# Mutations in an antibody Fv against an HTH crp-type domain-containing protein

The target was an HTH crp-type domain-containing protein from Eubacteriales.

Target sequence: MWAMQQIMFKGLDRRLAEFLLAEAERTGSDTIRMTHEQIAQHISSAREAVARMLKSFSEDGLVELKRGAITLRDTGGLNHLK

Starting Fv, numbered sequentially along each chain: VH: QVQLVQSGAEVKKPGSSVKVSCKASGGTANINSVSWVRQAPGQGLEWMGWILARYGASNYAQKFQGRVIITADESSNTAYMELNSLKSEDTAVYYCAKWATVNVDDDDDDDQKLEYIWGQGTMVTVSS VL: DIVLTQTPLSLPVSLGDQASISCRSSQSLVSILGNHELHWYLQKPGQSPKLLIYKVSDRLSGVPDRFSGSGSGTDFTLKISRVEAEDLGVYFCSQSYSISSETFGAGTKLELK

Predicted structure:
């Protein structure tokens, strides 16, 4: 489990970016309509960690956060993180 | 209101280097995500590169690879663009730009707005 | 590299006219996400550029609804339904589709006749 913990700790930003891009591609939309809990389950993380990372992504201009929705704003930046 | 304030104009000789600073202030300003763009006199805009310092990521335009270094100092809320081996063709106004949130009254709902803000520009003149 | 070609390079108008500015890309800007990474900026004399329209058609906060963007693939248009004095300046399109670099069009100067 040590390797899994290191991957999760060091890679939350990458895992979140990868998930958001993949979900947008799957649906053909730049807007992801999922709860932070649902996202956390998909990327094996805690809801609180996902919420904090999404807030950081928003402050950095990578996403726009609205009630119940996450819109990709800088797909170039997100692609670089993954 | 978030603002980007850049260092003052510089006059440089060919072969030297310049380091332009870009300080974020106001609101919930941070300097983790910054792009650099230049504009030669009477010309259009030319992207130089960007940094995502929180994530350890950067990307430079191919034209500037090996000559440009973009850095950020979180403790001073200041980004830097250093351009080495200056030529007369590098005479331009240099801009920093970033996304910034303008919503300070709301910490968890749908009123979060982003603006793309620009510094005032820094004139760098390279002449012999 | 993706080349953006703007037409016209100069657009003389009277106040109240409709203005239309074209940006043509050397290759399709449709990403695998179905989005077009094509943006519009205005630079007024003596000022820094200002982003007006993001991803073809999304107006940023404070941008009047007389500005509209449209297009897909390689052909994009910025329209101003009724030009006001504050709209004068140079308009740039830009693309962020290429992960290796962003590029800008050469600009279109909107000026009074």
């Amino acid at each position: 489990m040590w390797a899994m913990q290191q991957i999760m700790f060091k890679g939350l930003d990458r895992r979140l970016a990868e998930f958001l891009l993949a979900e947008a591609e799957r649906t053909g939309s730049d807007t992801i309509r999922m709860t932070h809990e649902q996202i956390a389950q998909h990327i094996s993380s805690a809801r609180e960690a996902v919420a904090r990372m999404l807030k950081s992504f928003s402050e950095d201009g990578l996403v726009e956060l609205k009630r119940g929705a996450i819109t990709l704003r800088d797909t170039g930046g997100l692609n670089h993180l993954k | 209101q978030v603002q980007l304030v850049q260092s003052g104009a510089e006059v440089k000789k060919p072969g030297s280097s310049v380091k332009v600073s870009c300080k974020a202030s106001g609101g919930t300003a941070n300097i983790n995500s910054v792009s650099w763009v230049r504009q030669a006199p009477g010309q259009g805009l030319e992207w130089m590169g960007w940094i995502l310092a929180r994530y350890g990521a950067s990307n430079y335009a191919q034209k500037f690879q090996g000559r440009v270094i973009i850095t950020a100092d979180e403790s001073s809320n200041t980004a830097y663009m250093e351009l080495n081996s200056l030529k007369s063709e590098d005479t331009a106004v240099y801009y920093c730009a970033k996304w910034a949130t303008v919503n300070v009254d709301d910490d968890d709902d749908d009123d979060q707005k982003l603006e793309y803000i620009w510094g005032q520009g820094t004139m760098v003149t390279v002449s012999s | 590299d993706i080349v953006l070609t703007q037409t016209p390079l100069s657009l003389p108008v009277s106040l109240g006219d409709q203005a239309s500015i074209s940006c043509r890309s050397s290759q399709s800007l449709v990403s695998i996400l179905g989005n077009h990474e094509l943006h519009w900026y205005l630079q007024k004399p003596g000022q820094s550029p200002k982003l007006l329209i993001y991803k073809v058609s999304d107006r940023l906060s404070g941008v009047p609804d007389r500005f509209s963007g449209s297009g897909s693939g390689t052909d994009f248009t910025l329209k101003i339904s009724r030009v006001e004095a504050e709209d004068l300046g140079v308009y740039f399109c830009s693309q962020s589709y290429s992960i290796s670099s962003e590029t800008f069009g050469a600009g279109t100067k909107l000026e009074l006749k």

All structures and changes in binding described here were predicted by computation, and none was measured.

## 1. Heavy-chain Leu114Tyr

Heavy-chain Leu114Tyr, in CDR-H3, was expected to enhance affinity over the starting design, and the mutant became the incumbent. Leucine had rested against target Arg73. Tyrosine kept that contact, packed against target Glu64, and hydrogen-bonded to target Ser58 and the backbone of target Leu65. A ring tipped with a hydroxyl probably suited this polar patch because it offered both packing and hydrogen bonding.

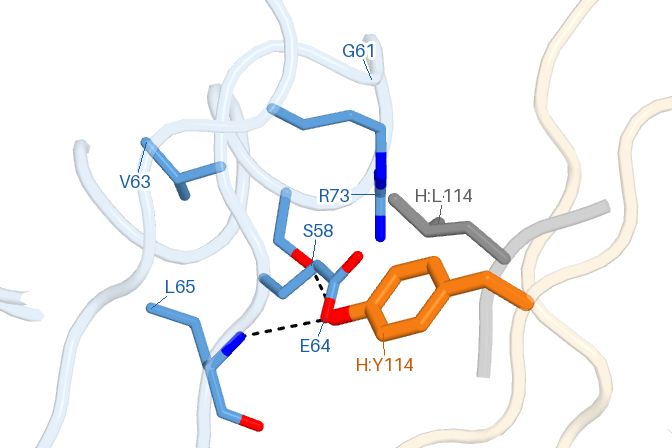
Heavy-chain Leu114Tyr, with the old side chain gray, the new one orange, and target residues including Ser58, Glu64, Leu65 and Arg73 blue. In every panel, a dashed line is a polar contact in that particular model; some don't hold up in repeat predictions, and the text doesn't count them.

## 2. Light-chain Tyr97Glu

Light-chain Tyr97Glu, in CDR-L3, was expected to leave affinity about the same and was not kept. Neither residue made a persistent contact with the target. Elsewhere, heavy-chain Arg54 exchanged packing against target Ser56 for a hydrogen bond, and heavy-chain Tyr55 lost some packing, with no evident net effect.

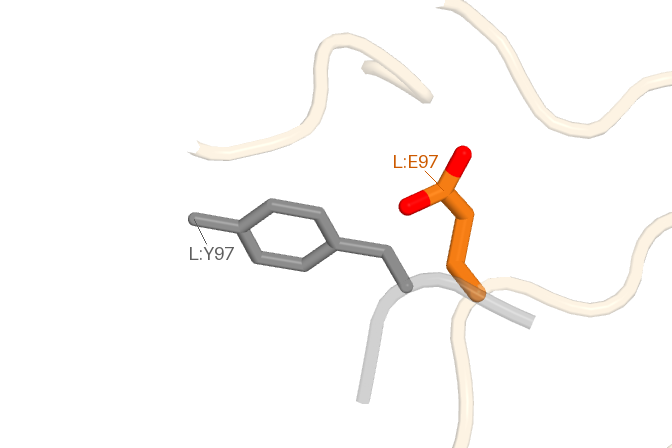
Light-chain Tyr97Glu, with no target residue near enough to show.

## 3. Heavy-chain Thr101Ser

Heavy-chain Thr101Ser, in CDR-H3, was expected to reduce affinity, so the incumbent stood. Threonine had only grazed target Ser58, and the mutant could not be placed reliably on the target. The lost methyl group may have supported the loop's shape, but the contacts gave no explanation.

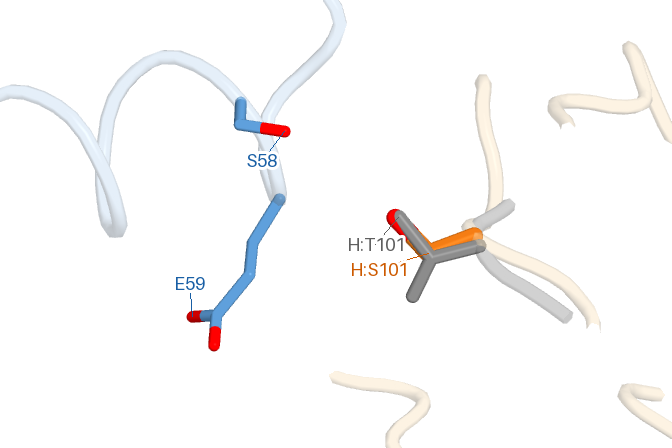
Heavy-chain Thr101Ser near target Ser58 and Glu59.

## 4. Heavy-chain Leu52Gln and Tyr55Phe

Together, heavy-chain Leu52Gln and Tyr55Phe in CDR-H2 were expected to reduce affinity, and both were dropped. Leucine had contacted target Leu62 and Gly77. Tyrosine had nestled among target Asp13, Phe57, Asp60, Leu62 and Leu81, hydrogen-bonding to Asp60. The mutant gave no trustworthy model of the complex. Either adding a polar amide beside a partly hydrophobic patch or removing the hydroxyl could have been responsible.

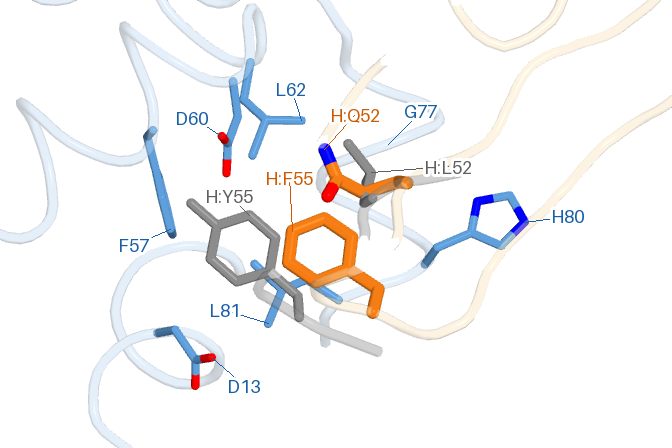
Heavy-chain Leu52Gln and Tyr55Phe among target residues including Phe57, Asp60, Leu62 and Gly77.

## 5. Light-chain Leu33Tyr

Light-chain Leu33Tyr, in CDR-L1, was expected to enhance affinity and was carried forward. In the incumbent, leucine had packed only against target Thr75. Tyrosine also reached target Leu21, Ala24, Glu25 and Leu72 and hydrogen-bonded to target Asn79, while its backbone bonded to that of target Asp30. The larger side chain appeared to fill this site more fully. Light-chain Glu37 also gained a hydrogen bond to the target Thr75 backbone, although it now lay near the similarly charged target Asp74.

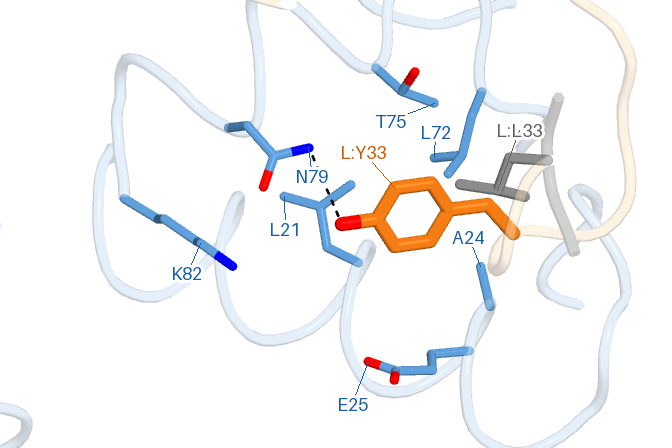
Light-chain Leu33Tyr with target residues including Leu21, Ala24, Glu25, Thr75 and Asn79.

## 6. Heavy-chain Asp110Glu

With heavy-chain Asp110Glu in CDR-H3, affinity was expected to stay essentially unchanged, and aspartate was retained. A hydrogen bond to the backbone of target Arg67 gave way to packing against the same residue. The longer side chain preserved the charge and apparently traded one contact for another of similar value.

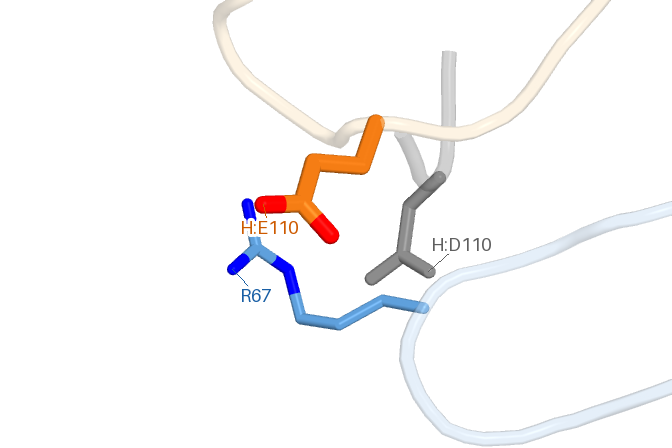
Heavy-chain Asp110Glu beside target Arg67, with the old binder superimposed on the new pose.

## 7. Heavy-chain Trp99Ser

Heavy-chain Trp99Ser, in CDR-H3, was expected to reduce affinity greatly and was discarded. Tryptophan had lain against target Gly61 and Arg73, whereas serine reached only Gly61. Heavy-chain Arg54 also lost its salt bridge to target Glu59. New hydrogen bonds from heavy-chain Thr101 and Gln112 did not compensate, suggesting that the broad indole ring provided packing that was hard to replace.

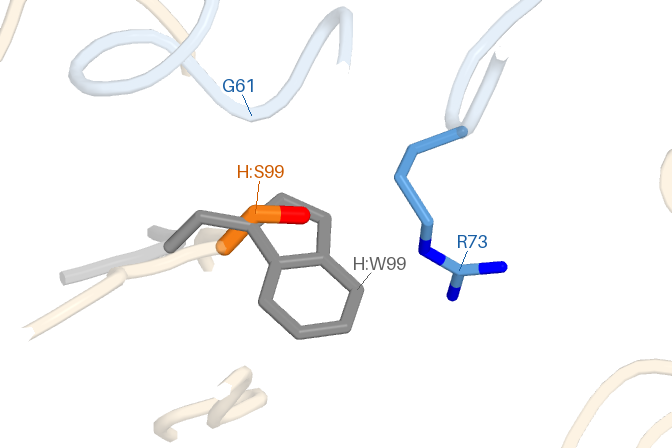
Heavy-chain Trp99Ser with target Gly61 and Arg73.

## 8. Light-chain Ile32Met and Tyr33Ile

The light-chain pair Ile32Met and Tyr33Ile, in CDR-L1, was expected to reduce affinity sharply and was not adopted. Methionine preserved the contact with target Glu25. Isoleucine at position 33 packed against target Ala24, Glu25 and Asp30, but lacked the tyrosine's hydrogen bonds and its reach to target Leu21, Leu72 and Thr75. Loss of the tyrosine was a plausible cause, consistent with mutant 5, although the two mutations were not tested separately.

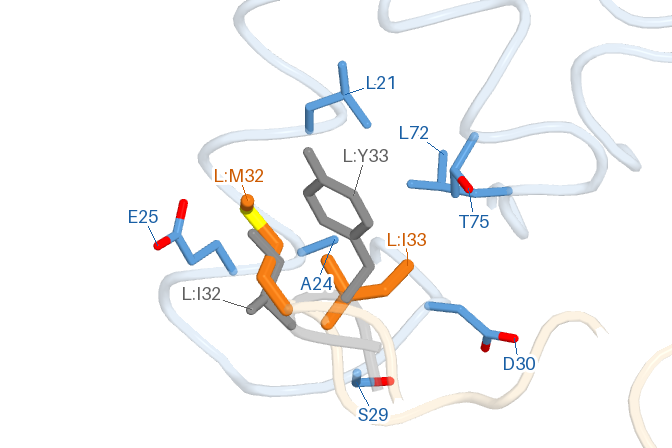
Light-chain Ile32Met and Tyr33Ile with target residues including Leu21, Ala24, Glu25, Asp30 and Thr75.

## 9. Heavy-chain Asn59Gly

Heavy-chain Asn59Gly, in CDR-H2, was expected to reduce affinity, leaving the incumbent in place. Asparagine had packed against target His80, which glycine hardly reached. Light-chain Ile99 picked up a contact with that histidine, while light-chain Glu37 lost its bond to the target Thr75 backbone. Removing the side chain probably cost packing and may have loosened the local backbone.

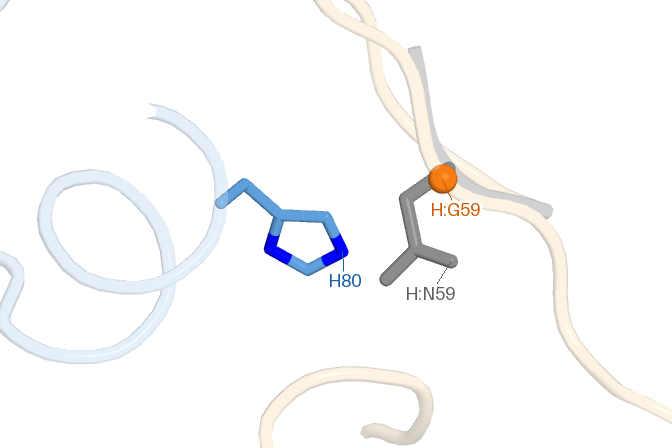
Heavy-chain Asn59Gly beside target His80.

## 10. Heavy-chain Ala100Thr and light-chain Ser98Gly

Heavy-chain Ala100Thr in CDR-H3, combined with light-chain Ser98Gly in CDR-L3, was expected to enhance affinity, and both entered the incumbent. Neither position engaged the target consistently before or after. The only new contact was a hydrogen bond from heavy-chain Tyr55 to the backbone of target Ser56. An indirect effect on loop shape was possible, but neither mutation could be credited alone.

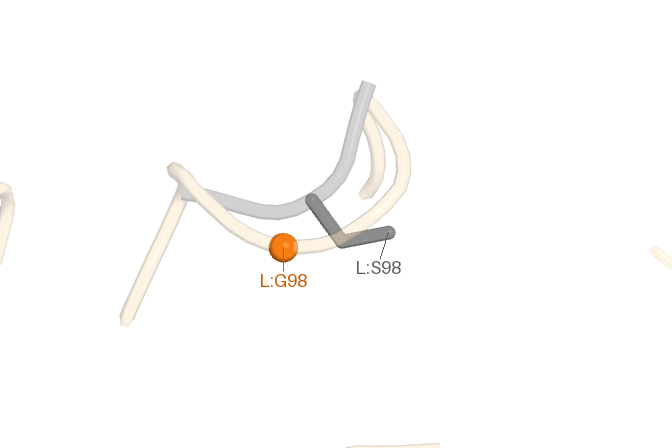
Light-chain Ser98Gly, with no target residue close enough to draw.

## 11. Heavy-chain Thr101Ser and light-chain Tyr97Glu

Combining heavy-chain Thr101Ser in CDR-H3 with light-chain Tyr97Glu in CDR-L3 was expected to reduce affinity, and neither was kept. Serine, like threonine, only brushed target Ser58, while glutamate came into marginal contact with target Asp74, Thr75 and Gly76. Among other shifts, heavy-chain Arg54 lost its salt bridge to target Glu59, and heavy-chain Tyr55 its bond to the target Ser56 backbone. These indirect losses may have outweighed gains such as a hydrogen bond from light-chain Asn35 to target Asp30.

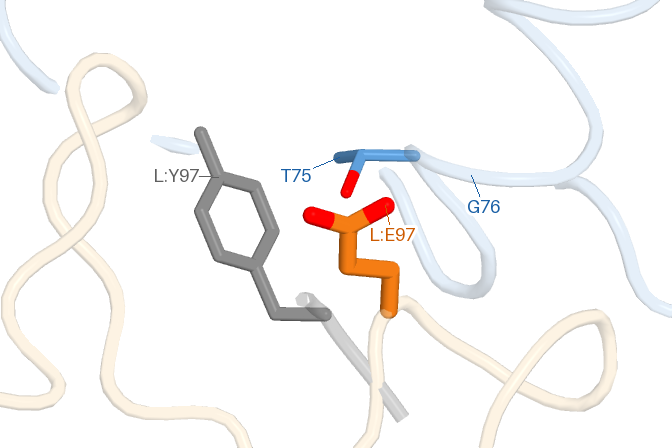
Light-chain Tyr97Glu near target Thr75 and Gly76.

## 12. Light-chain Tyr54Lys

The light-chain framework mutation Tyr54Lys was expected to reduce affinity and was set aside. Tyrosine had both packed against and hydrogen-bonded to target Glu64. Lysine formed a salt bridge there instead, and light-chain Glu37 lost its hydrogen bonds to target Thr75. A flexible, charged side chain is costly to immobilize and strip of water, which may explain why the complementary charge was not enough.

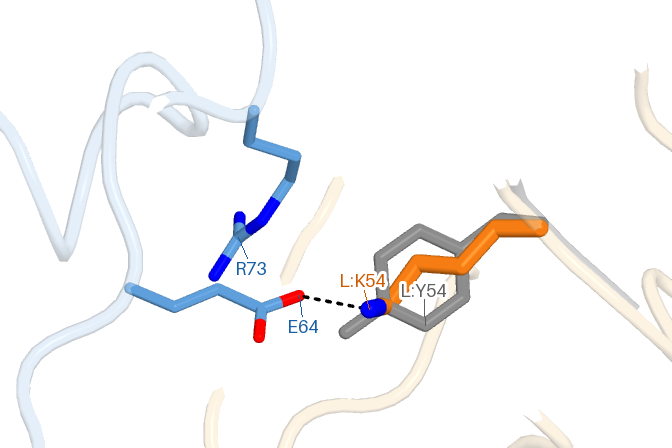
Light-chain Tyr54Lys with target Glu64 and Arg73.

## 13. Light-chain Tyr97Glu

Light-chain Tyr97Glu, made alone in CDR-L3 of the current incumbent, was expected to reduce affinity and was rejected. Tyrosine had made no lasting contact, and glutamate merely skimmed target Thr75. As in mutant 11, the heavy chain lost its salt bridge to target Glu59 and its bond to the target Ser56 backbone, although heavy-chain Leu52 gained packing. The same mutation had been neutral in mutant 2, so its effect seemed to depend on the changes accepted since.

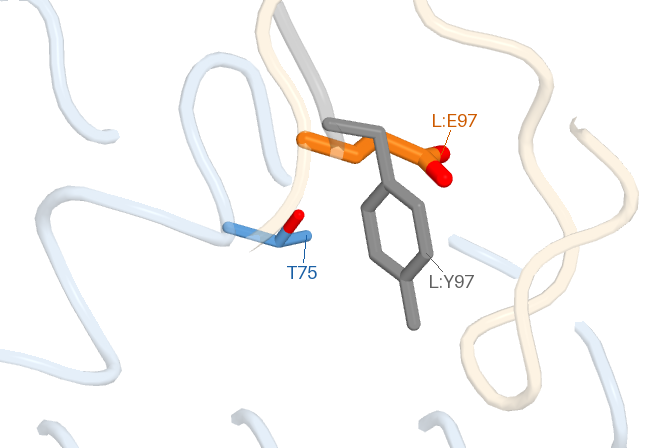
Light-chain Tyr97Glu beside target Thr75.

## 14. Light-chain Ile32Leu

Light-chain Ile32Leu, in CDR-L1, was expected to make little difference to affinity, so isoleucine stayed. Both isomers lay against target Glu25, suggesting that this contact was insensitive to where the aliphatic side chain branched.

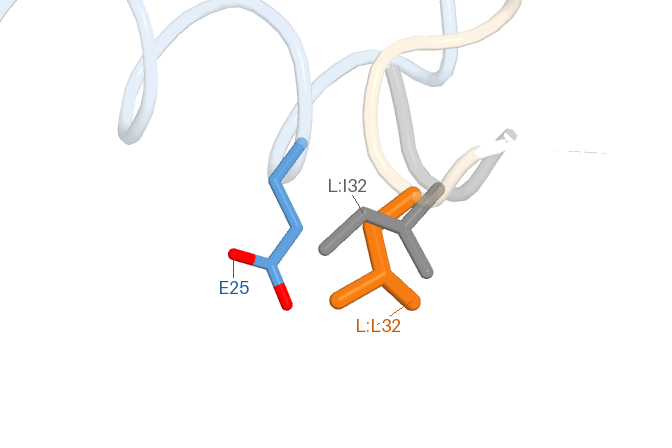
Light-chain Ile32Leu beside target Glu25.

## 15. Light-chain Gly34Val

Light-chain Gly34Val, in CDR-L1, was expected to reduce affinity and was not retained. Glycine had lightly touched target Gly28 and Ser29, and valine made similarly faint contact with target Asp30. However, the adjacent light-chain Tyr33 lost its hydrogen bonds to target Asn79 and the target Asp30 backbone. Glycine may have allowed a backbone shape that positioned the tyrosine and that branched valine could not easily adopt.

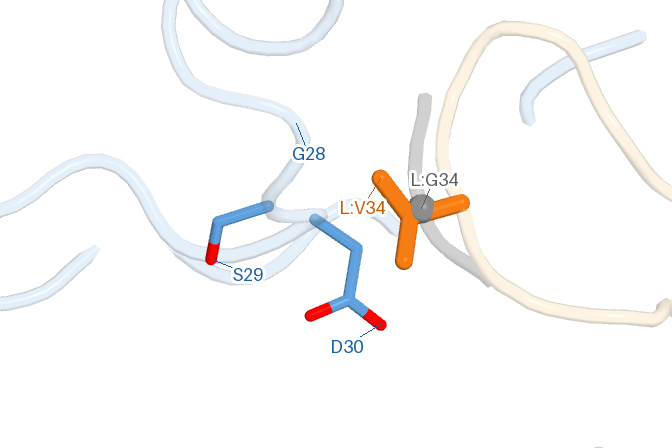
Light-chain Gly34Val with target Gly28, Ser29 and Asp30.

## 16. Heavy-chain Arg54Lys

Heavy-chain Arg54Lys, in CDR-H2, was expected to reduce affinity greatly, and the incumbent held. Arginine had packed against target Ser56 and formed salt bridges with target Glu59 and Asp60. Lysine hydrogen-bonded to that serine but kept only the bridge to Asp60, and heavy-chain Tyr55 lost packing against target Asp60 and Leu62. Arginine's broad guanidinium group probably spanned the adjacent acids in a way that lysine's amine could not.

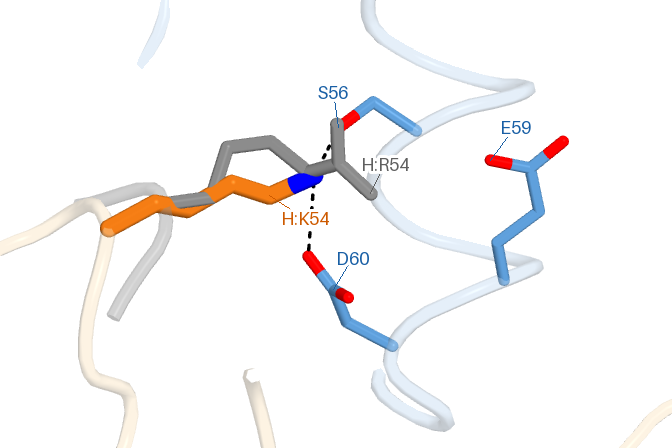
Heavy-chain Arg54Lys with target Ser56, Glu59 and Asp60.

## Final design

Mutant 10 was the best overall, carrying heavy-chain Ala100Thr and Leu114Tyr with light-chain Leu33Tyr and Ser98Gly. Together these were expected to enhance affinity greatly over the starting design, although the interface was predicted with only moderate confidence.

Final sequence: VH: QVQLVQSGAEVKKPGSSVKVSCKASGGTANINSVSWVRQAPGQGLEWMGWILARYGASNYAQKFQGRVIITADESSNTAYMELNSLKSEDTAVYYCAKWTTVNVDDDDDDDQKYEYIWGQGTMVTVSS VL: DIVLTQTPLSLPVSLGDQASISCRSSQSLVSIYGNHELHWYLQKPGQSPKLLIYKVSDRLSGVPDRFSGSGSGTDFTLKISRVEAEDLGVYFCSQSYGISSETFGAGTKLELK

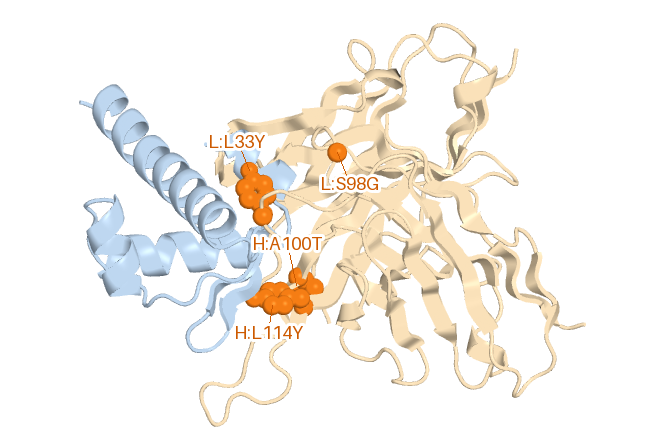
The final complex, with the target pale blue, the binder pale orange, and side chains that differ from the start as orange spheres.

## What the predictions favored

The predictions favored tyrosines that could both pack and hydrogen-bond: at heavy-chain 114, facing target Ser58, Glu64 and Arg73; at light-chain 33, between target Leu21 and Asn79; and at light-chain 54, against target Glu64. On the heavy chain they also favored a large aromatic at 99, arginine at 54 opposite target Glu59 and Asp60, and asparagine at 59 against target His80. Heavy-chain Leu52 and Tyr55 were supported only as a pair, as were heavy-chain Thr100 and light-chain Gly98. Light-chain 32 tolerated isoleucine or leucine, and heavy-chain 110 either acidic residue.

The changes to avoid were replacing the contacting aromatics with smaller or non-aromatic side chains, and relying on lysine's charge in place of arginine or tyrosine. The predictions also favored preserving light-chain Gly34 and Tyr97 and heavy-chain Thr101, which made little or no contact with the target but may have held the binding loops in position.